A binder for this site has to cover a partly hydrophobic surface while accommodating the charges scattered across it. The target is the epsilon subunit of F1 ATP synthase from Chloroflexota, and the site is built mostly from strands, where an exposed tryptophan and several aliphatic side chains lie among glutamates, arginines and a histidine. The binder is a nanobody, numbered sequentially along its chain. All structures and binding effects here are computed, not measured.

Target sequence: MMADLPERMVLEVVTPEGVVLREKARELLVEASDGWIGILPGHAPLIARLKGGVLEYEGDDGRRHVTIGEGTLKVRPEKVTVLTRTAILR

Starting nanobody: EVQLQASGGGLVQPGGSLRLSCAASGITSSNNLMSWYRQAPGKQREVVATIFSSGYPTYQDSVEGRFTISRDMAKNTVYLQMNSLKPEDTAVYFCNAIVFRGILERYWGQGTQVTVSS

A model of the two together, with the target as the first chain:
Amino acid sequence: MMADLPERMVLEVVTPEGVVLREKARELLVEASDGWIGILPGHAPLIARLKGGVLEYEGDDGRRHVTIGEGTLKVRPEKVTVLTRTAILR
Amino acid sequence: EVQLQASGGGLVQPGGSLRLSCAASGITSSNNLMSWYRQAPGKQREVVATIFSSGYPTYQDSVEGRFTISRDMAKNTVYLQMNSLKPEDTAVYFCNAIVFRGILERYWGQGTQVTVSS
Repeated sequence: MMADLPERMVLEVVTPEGVVLREKARELLVEASDGWIGILPGHAPLIARLKGGVLEYEGDDGRRHVTIGEGTLKVRPEKVTVLTRTAILR
Repeated sequence: EVQLQASGGGLVQPGGSLRLSCAASGITSSNNLMSWYRQAPGKQREVVATIFSSGYPTYQDSVEGRFTISRDMAKNTVYLQMNSLKPEDTAVYFCNAIVFRGILERYWGQGTQVTVSS
């Protein structure tokens, strides 16, 4: 079975209270400790430290914003996971 | 090519107001964010405020409630309204753009001096 080329990635935002966001996204901008990181589906594996700030993603409903705390960004070709102490969906 | 031209700095008394402008040219992508940074003598450059192309703003804690970042998409211009200015706001202010088109590109404008002195 041939899979389509990914045009979406799964964005998960996880806090100690669980998964607070699981969305399909076409692109993601997030401020990491050493600067902004832009992610598209198919991005090579990446781990980055988060200092807190705003994450913007482009989903099916348009652009959305999440205020996140300190944590870790884990990127895989079809999935991005944000592990963070706090998250406020905007 | 992307060019950023910052203006609006000056000398003002404590409690006064200034409005900075950053005119951008050459940004063709809608996926960008623009920021104001400042650098005081002997200190590292720090972010003051950021605005996404969506209009969503963020602020450094020390300026929240006093400064307002906004953008005019038709003029491709970003503003920083600075109210209730304090001597510690004295710095050179820089406009910055980050443009995402598969790769992040960063652009800086020339600085504009803001001096708050009694």

At the outset, the nanobody's Leu33, Phe52, Ile98 and Leu104 gather around target Trp36. In CDR3, Phe100 lies over target Leu29 and the stretch from Gly38 to Leu40, while in CDR2, Tyr56 rests against target Val54, His65 and Arg90. Binder Asn31, Ser53 and Ser54 hydrogen-bond to target Glu27, Arg63 and His65, respectively. Each mutant is compared with the parent, meaning the best design so far, and substitutions always refer to the nanobody.

The double mutant Leu33Pro with Ile98Leu ranks far lower than the parent. Both original side chains, one in CDR1 and one in CDR3, press against target Trp36, and the mutant has no reliable predicted binding mode. Proline restricts the backbone and leucine moves the side-chain branch point, so either could disturb the fit around the indole ring.

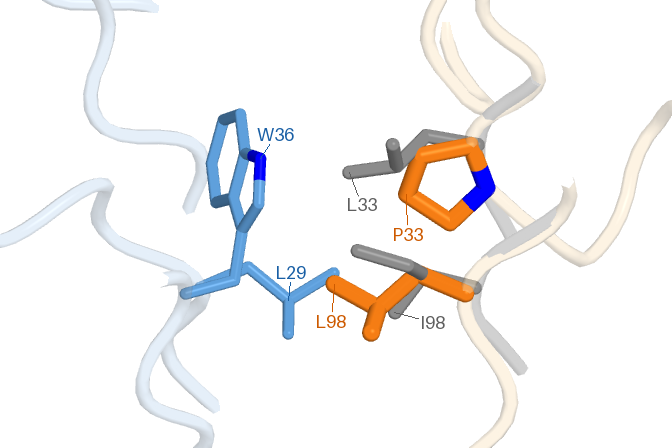
Leu33Pro and Ile98Leu are overlaid on the parent's pose near target Leu29 and Trp36, with old side chains in gray, new ones in orange and target residues in blue. The close-ups each come from a single predicted structure, whose polar contacts are dashed; the description keeps to bonds found in a majority of the models.

Leu104Met, in CDR3, is predicted to be severely damaging. The leucine sits against target Trp36 and Ile37, whereas with methionine the nanobody cannot be placed with confidence. Methionine is also hydrophobic, but it is unbranched and more flexible, which suggests that shape matters here as well as nonpolar character.

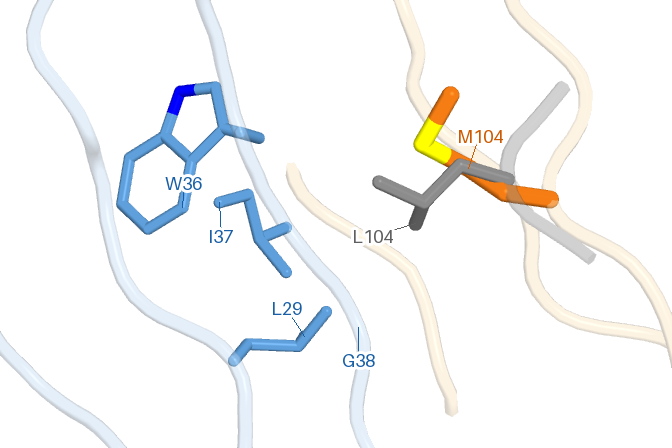
Leu104Met is overlaid on the parent's pose beside target Leu29, Trp36, Ile37 and Gly38.

Ser30Tyr ranks much worse. This CDR1 serine only grazes target Arg63, yet the tyrosine mutant yields no dependable complex. The loss of so marginal a contact hardly explains the result, although a large ring might crowd the interface edge or alter the loop.

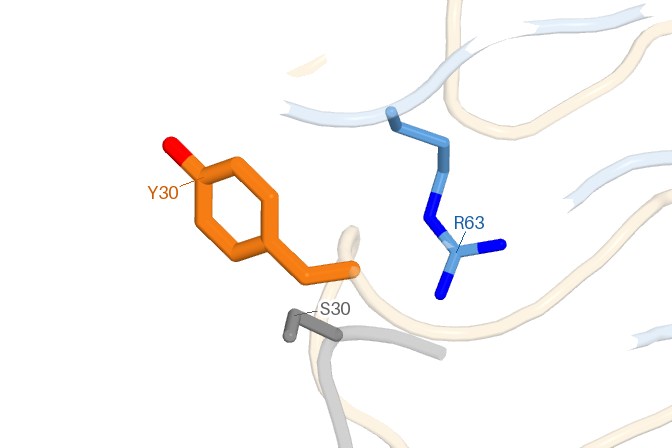
Ser30Tyr is shown with target Arg63.

Ser54Asp, in CDR2, is predicted to bind better and becomes the parent. The serine's hydrogen bond to target His65 gives way to a carboxylate near the like charge of target Glu56, and binder Tyr56 loses its packing on target Val54. These contacts do not account for the gain. The nearby target Arg63 may offset the repulsion, but that is only an inference.

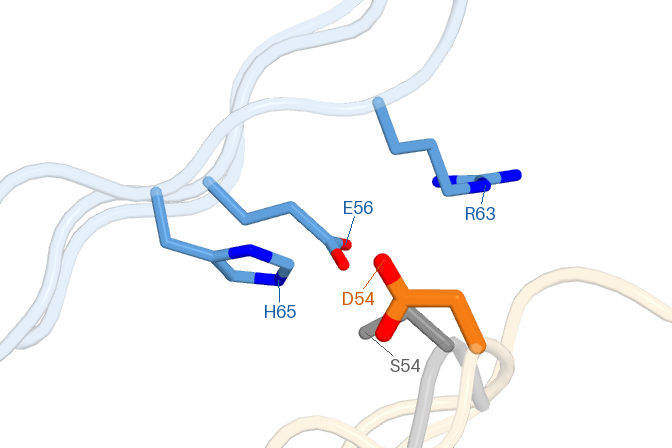
Ser54Asp is shown among target Glu56, Arg63 and His65.

Lengthening that side chain with Asp54Glu ranks far lower. The aspartate lies near target Glu56 in a defined complex, while the glutamate leaves the binding mode unresolved. Since the charge is the same, the extra methylene may carry it too close to Glu56 or simply take up too much room.

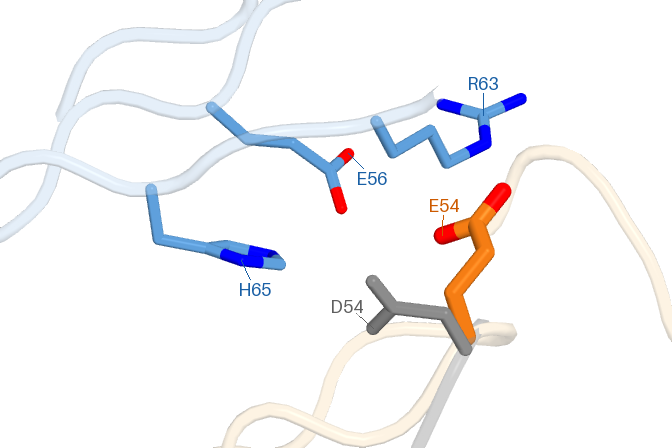
Asp54Glu is overlaid on the parent's pose near target Glu56, Arg63 and His65.

With Phe52Leu, the nanobody is predicted to bind worse. The CDR2 phenylalanine spans target Trp36, Val54, Glu56 and His65, and leucine keeps these contacts except the one with Glu56. Binder Ser53 picks up a hydrogen bond to that glutamate, apparently too little to compensate. In this parent, the broader ring seems to fill the space better, and it stays.

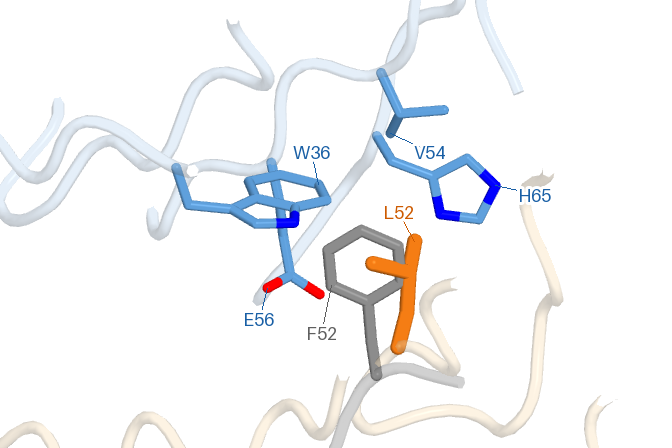
Phe52Leu is shown against target Trp36, Val54, Glu56 and His65.

Asn31Phe together with Tyr56Trp ranks higher, and both substitutions pass into the parent. In CDR1, Asn31 had been hydrogen-bonding to target Glu27 and Arg63, while Phe31 has no persistent partner. In CDR2, Trp56 keeps the tyrosine's packing on target His65 and Arg90 and also reaches Val54. Binder Asn32 now rests on target Leu29 as well. The wider indole is a plausible source of the gain, but this mutant cannot separate the two substitutions.

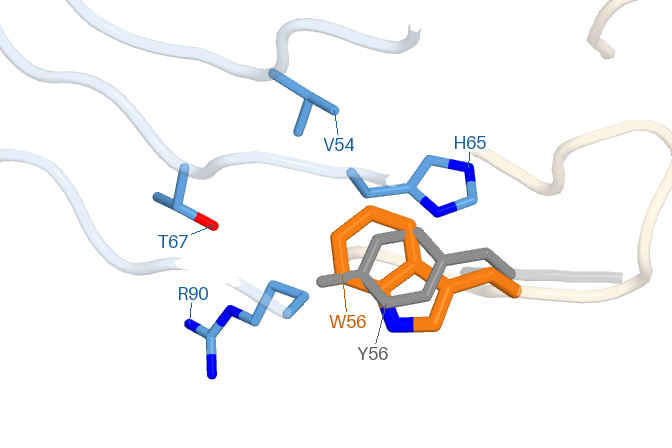
Tyr56Trp is shown with target Val54, His65, Thr67 and Arg90.

The reversion Asp54Ser ranks lower. It removes the like-charge pairing with target Glu56, but the restored serine only brushes His65. Aspartate has now outranked serine in two backgrounds, so a single unfavorable-looking contact is a poor guide to this position.

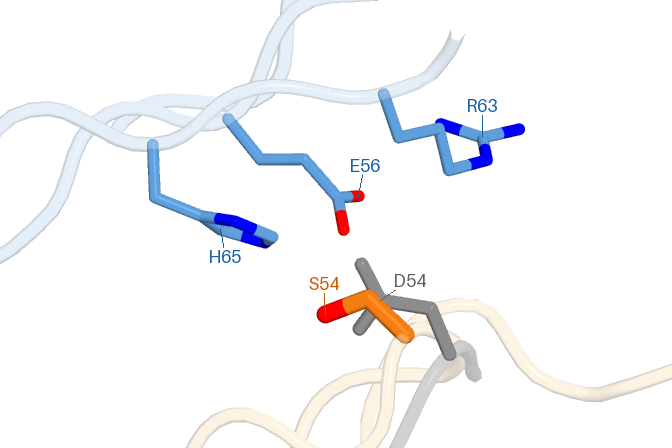
Asp54Ser is shown near target Glu56, Arg63 and His65.

On its own, Ile98Leu is predicted to be highly damaging. Isoleucine lies against target Trp36, and its isomer gives no trustworthy placement of the nanobody. Size and hydrophobicity are essentially unchanged, which points to a need for isoleucine's branching near the backbone. This substitution could have been enough to sink the earlier double mutant, leaving the effect of Pro33 unknown.

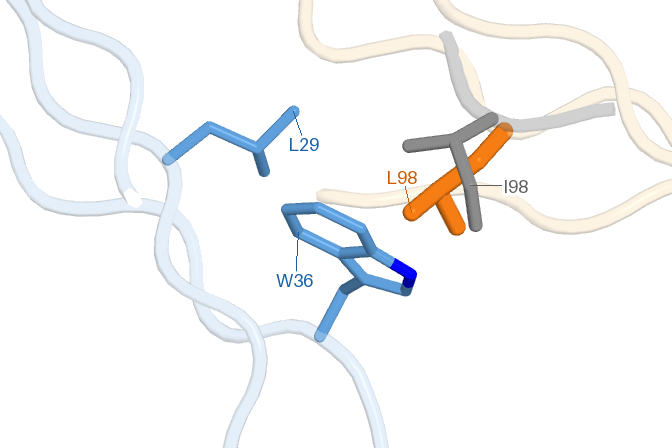
Ile98Leu is shown beside target Leu29 and Trp36.

Leu33Glu ranks far worse than the parent. A nonpolar contact with target Trp36 is exchanged for a carboxylate, and no convincing complex forms in the prediction. Burying a charge against the indole would mean stripping away its water with little in return, a likely reason for the result.

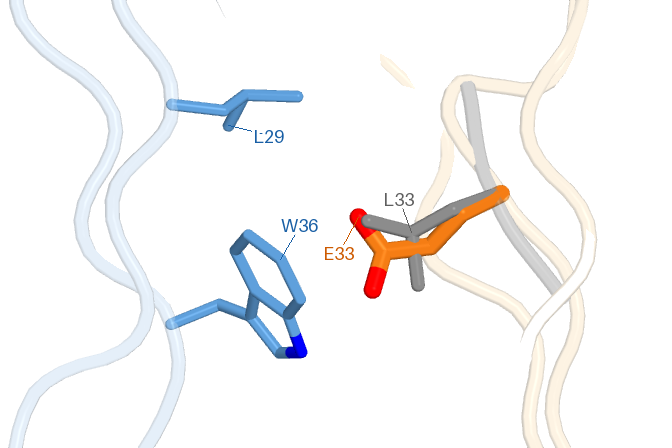
Leu33Glu is overlaid on the parent's pose by target Leu29 and Trp36.

Phe52Glu is predicted to bind much worse. The ring that covered target Trp36, Val54, Glu56 and His65 is gone, and the mutant has no well-defined pose. Glutamate probably costs hydrophobic packing while adding negative charge to a region that already holds target Glu56 and binder Asp54.

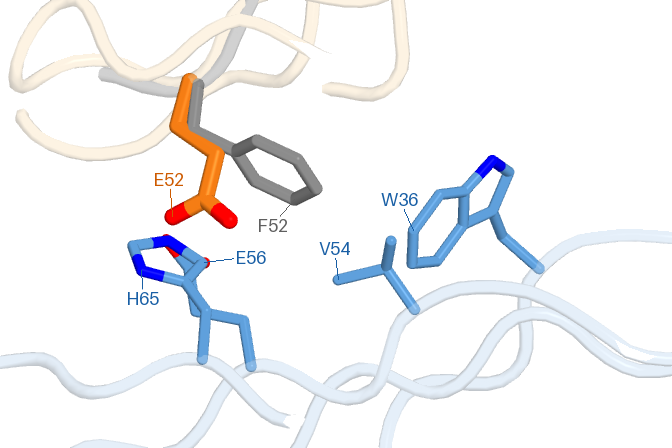
Phe52Glu is overlaid on the parent's pose among target Trp36, Val54, Glu56 and His65.

Ser53Asp, in CDR2, ranks worse. Where serine made only glancing contact with target Arg63, aspartate packs against it and forms a salt bridge, but also comes close to target Glu56. Elsewhere, binder Phe31 settles onto target Glu27, Leu28 and Leu29, while binder Asn32 loses Leu29 and Phe100 loses both Glu27 and Leu29. The repulsion and the rearranged packing may together outweigh the new ion pair.

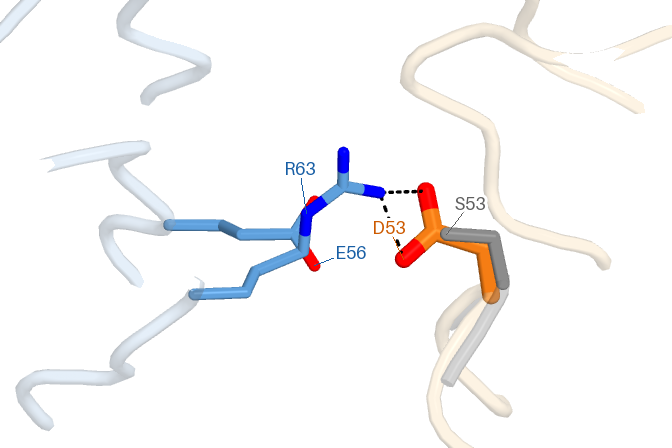
Ser53Asp is shown with target Glu56 and Arg63.

In the parent carrying Phe31 and Trp56, Asp54Glu again ranks far lower. The short carboxylate is accommodated near target Glu56, but the longer one gives no credible binding mode. The repeat supports the idea that reach, and not just charge, matters at this position.

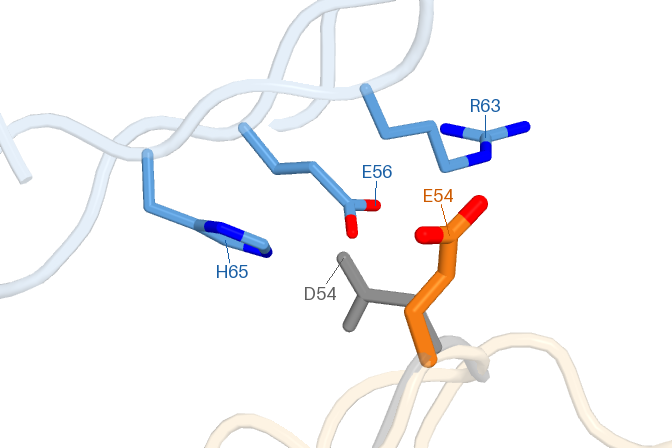
Asp54Glu is overlaid on the parent's pose beside target Glu56, Arg63 and His65.

Trp56Tyr combined with Leu104Trp is predicted to bind worse. Tyr56 keeps target His65 but gives up Val54 and Arg90. Trp104 leaves the leucine's partners, target Trp36 and Ile37, and spreads over Glu27, Leu29, Gly38 and Leu40. Binder Phe100 loses target Leu29 and Gly38, as though displaced by the indole, and binder Asn32 also loses Leu29. New contacts from binder Leu33, Ser35 and Tyr37, to target Leu29, Trp36 and Gly35 respectively, do not rescue the mutant. Either substitution could be responsible.

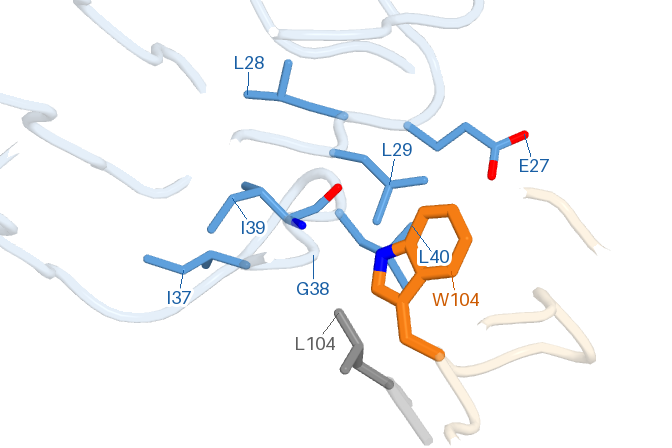
Leu104Trp is shown with target Glu27, Leu28, Leu29 and the stretch from Ile37 to Leu40.

Arg106Tyr, in CDR3, is predicted to be advantageous and is carried forward. The arginine hydrogen-bonds to the backbone of target Trp36. Tyrosine retains a bond to that backbone and also packs against the tryptophan, so the gain plausibly comes from adding nonpolar contact without sacrificing the polar one.

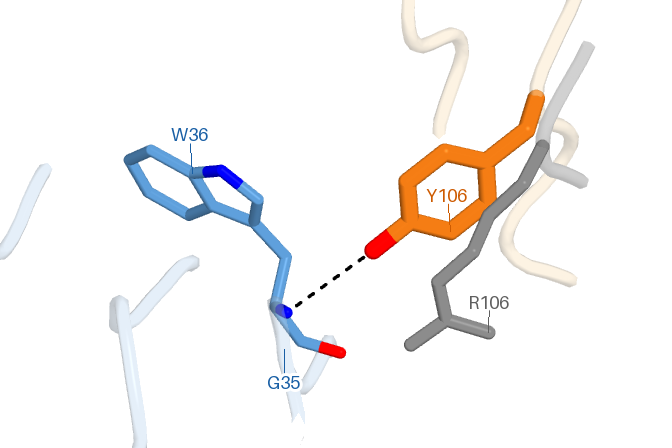
Arg106Tyr is shown next to target Gly35 and Trp36.

The triple mutant Leu33Ile, Phe52Arg and Asp54Phe ranks much lower. It alters two side chains that touch target Trp36 and replaces the carboxylate near target Glu56 with a bulky ring, and the resulting pose is too uncertain to interpret. Arginine might have paired with Glu56, but it also brings charge into a hydrophobic cluster. The blame cannot be assigned to any single substitution.

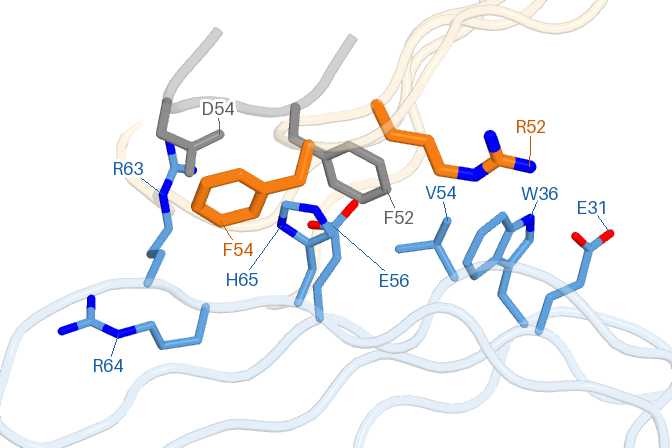
Phe52Arg and Asp54Phe are shown with target Glu31, Trp36, Val54, Glu56, Arg63, Arg64 and His65.

Asn32Lys, Phe52Leu and Pro57Leu together rank higher, and all three are kept. In CDR1, Lys32 turns the asparagine's hydrogen bond with target Glu27 into a salt bridge and packs along Glu27 and Leu29. Leu52 holds target Trp36 and Glu56 but lets go of Val54 and His65. CDR2 position 57 has no lasting target contact as either proline or leucine.

The pose also moves. Binder Leu33 gains target Leu29, Ser35 hydrogen-bonds to target Trp36 and framework Tyr37 meets target Gly35, while binder Trp56 loses Val54 and Phe100 loses Glu27 and Leu29. The salt bridge is an appealing explanation, though no mutant isolates it. Phe52Leu ranked lower alone in an earlier parent, so it may either suit the new pose or be a cost that the other substitutions cover.

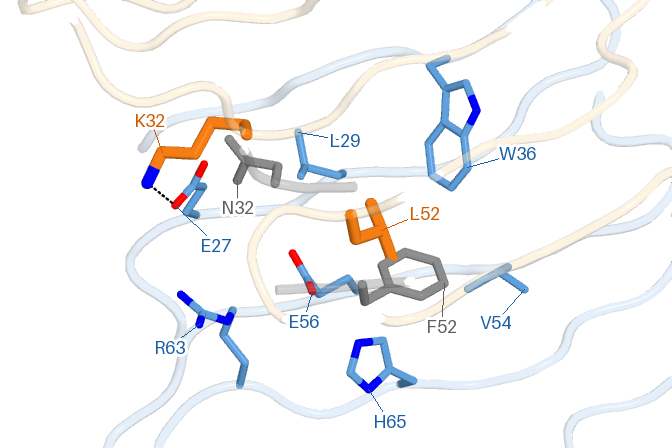
Phe52Leu and Asn32Lys are shown with target Glu27, Leu29, Trp36, Val54, Glu56, Arg63 and His65.

This mutant is the best design overall. It has a confidently predicted interface and ranks far higher than the starting nanobody, from which it differs by Asn31Phe, Asn32Lys, Phe52Leu, Ser54Asp, Tyr56Trp, Pro57Leu and Arg106Tyr.

Final nanobody: EVQLQASGGGLVQPGGSLRLSCAASGITSSFKLMSWYRQAPGKQREVVATILSDGWLTYQDSVEGRFTISRDMAKNTVYLQMNSLKPEDTAVYFCNAIVFRGILEYYWGQGTQVTVSS

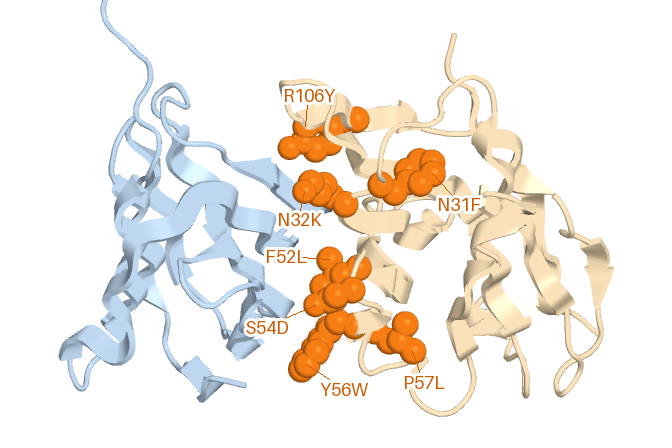
The whole final complex is shown with the target in pale blue, the binder in pale orange and the side chains that differ from the start as orange spheres.

Above all, the predictions favor a closely fitted nonpolar surround for target Trp36. The nanobody supplies it with Leu33, Ile98 and a hydrophobic residue at 52, supported by framework Val47 and by hydrogen bonds from Ser35, Tyr37 and Thr50. Next to this core, binder Phe100 and Leu104 cover the target stretch from Gly38 to Leu40. Tyrosine is preferred to arginine at binder position 106, and in the final pose it bonds to the backbone of target Gly38.

Around the edge, the best-ranked design offers Lys32 to target Glu27 and the broad ring of Trp56 to target His65 and Arg90, though each arrived with other substitutions. At binder position 54 the predictions prefer aspartate to both serine and glutamate. In the final complex it touches target Arg63 and hydrogen-bonds to His65, despite the nearby Glu56.

The predictions disfavor glutamate at binder positions 33 and 52, aspartate at 53 and tyrosine at 30. They also warn against treating similar side chains as interchangeable on this target, since Ile98Leu, Leu104Met and Asp54Glu all look conservative and each is predicted to bind far worse.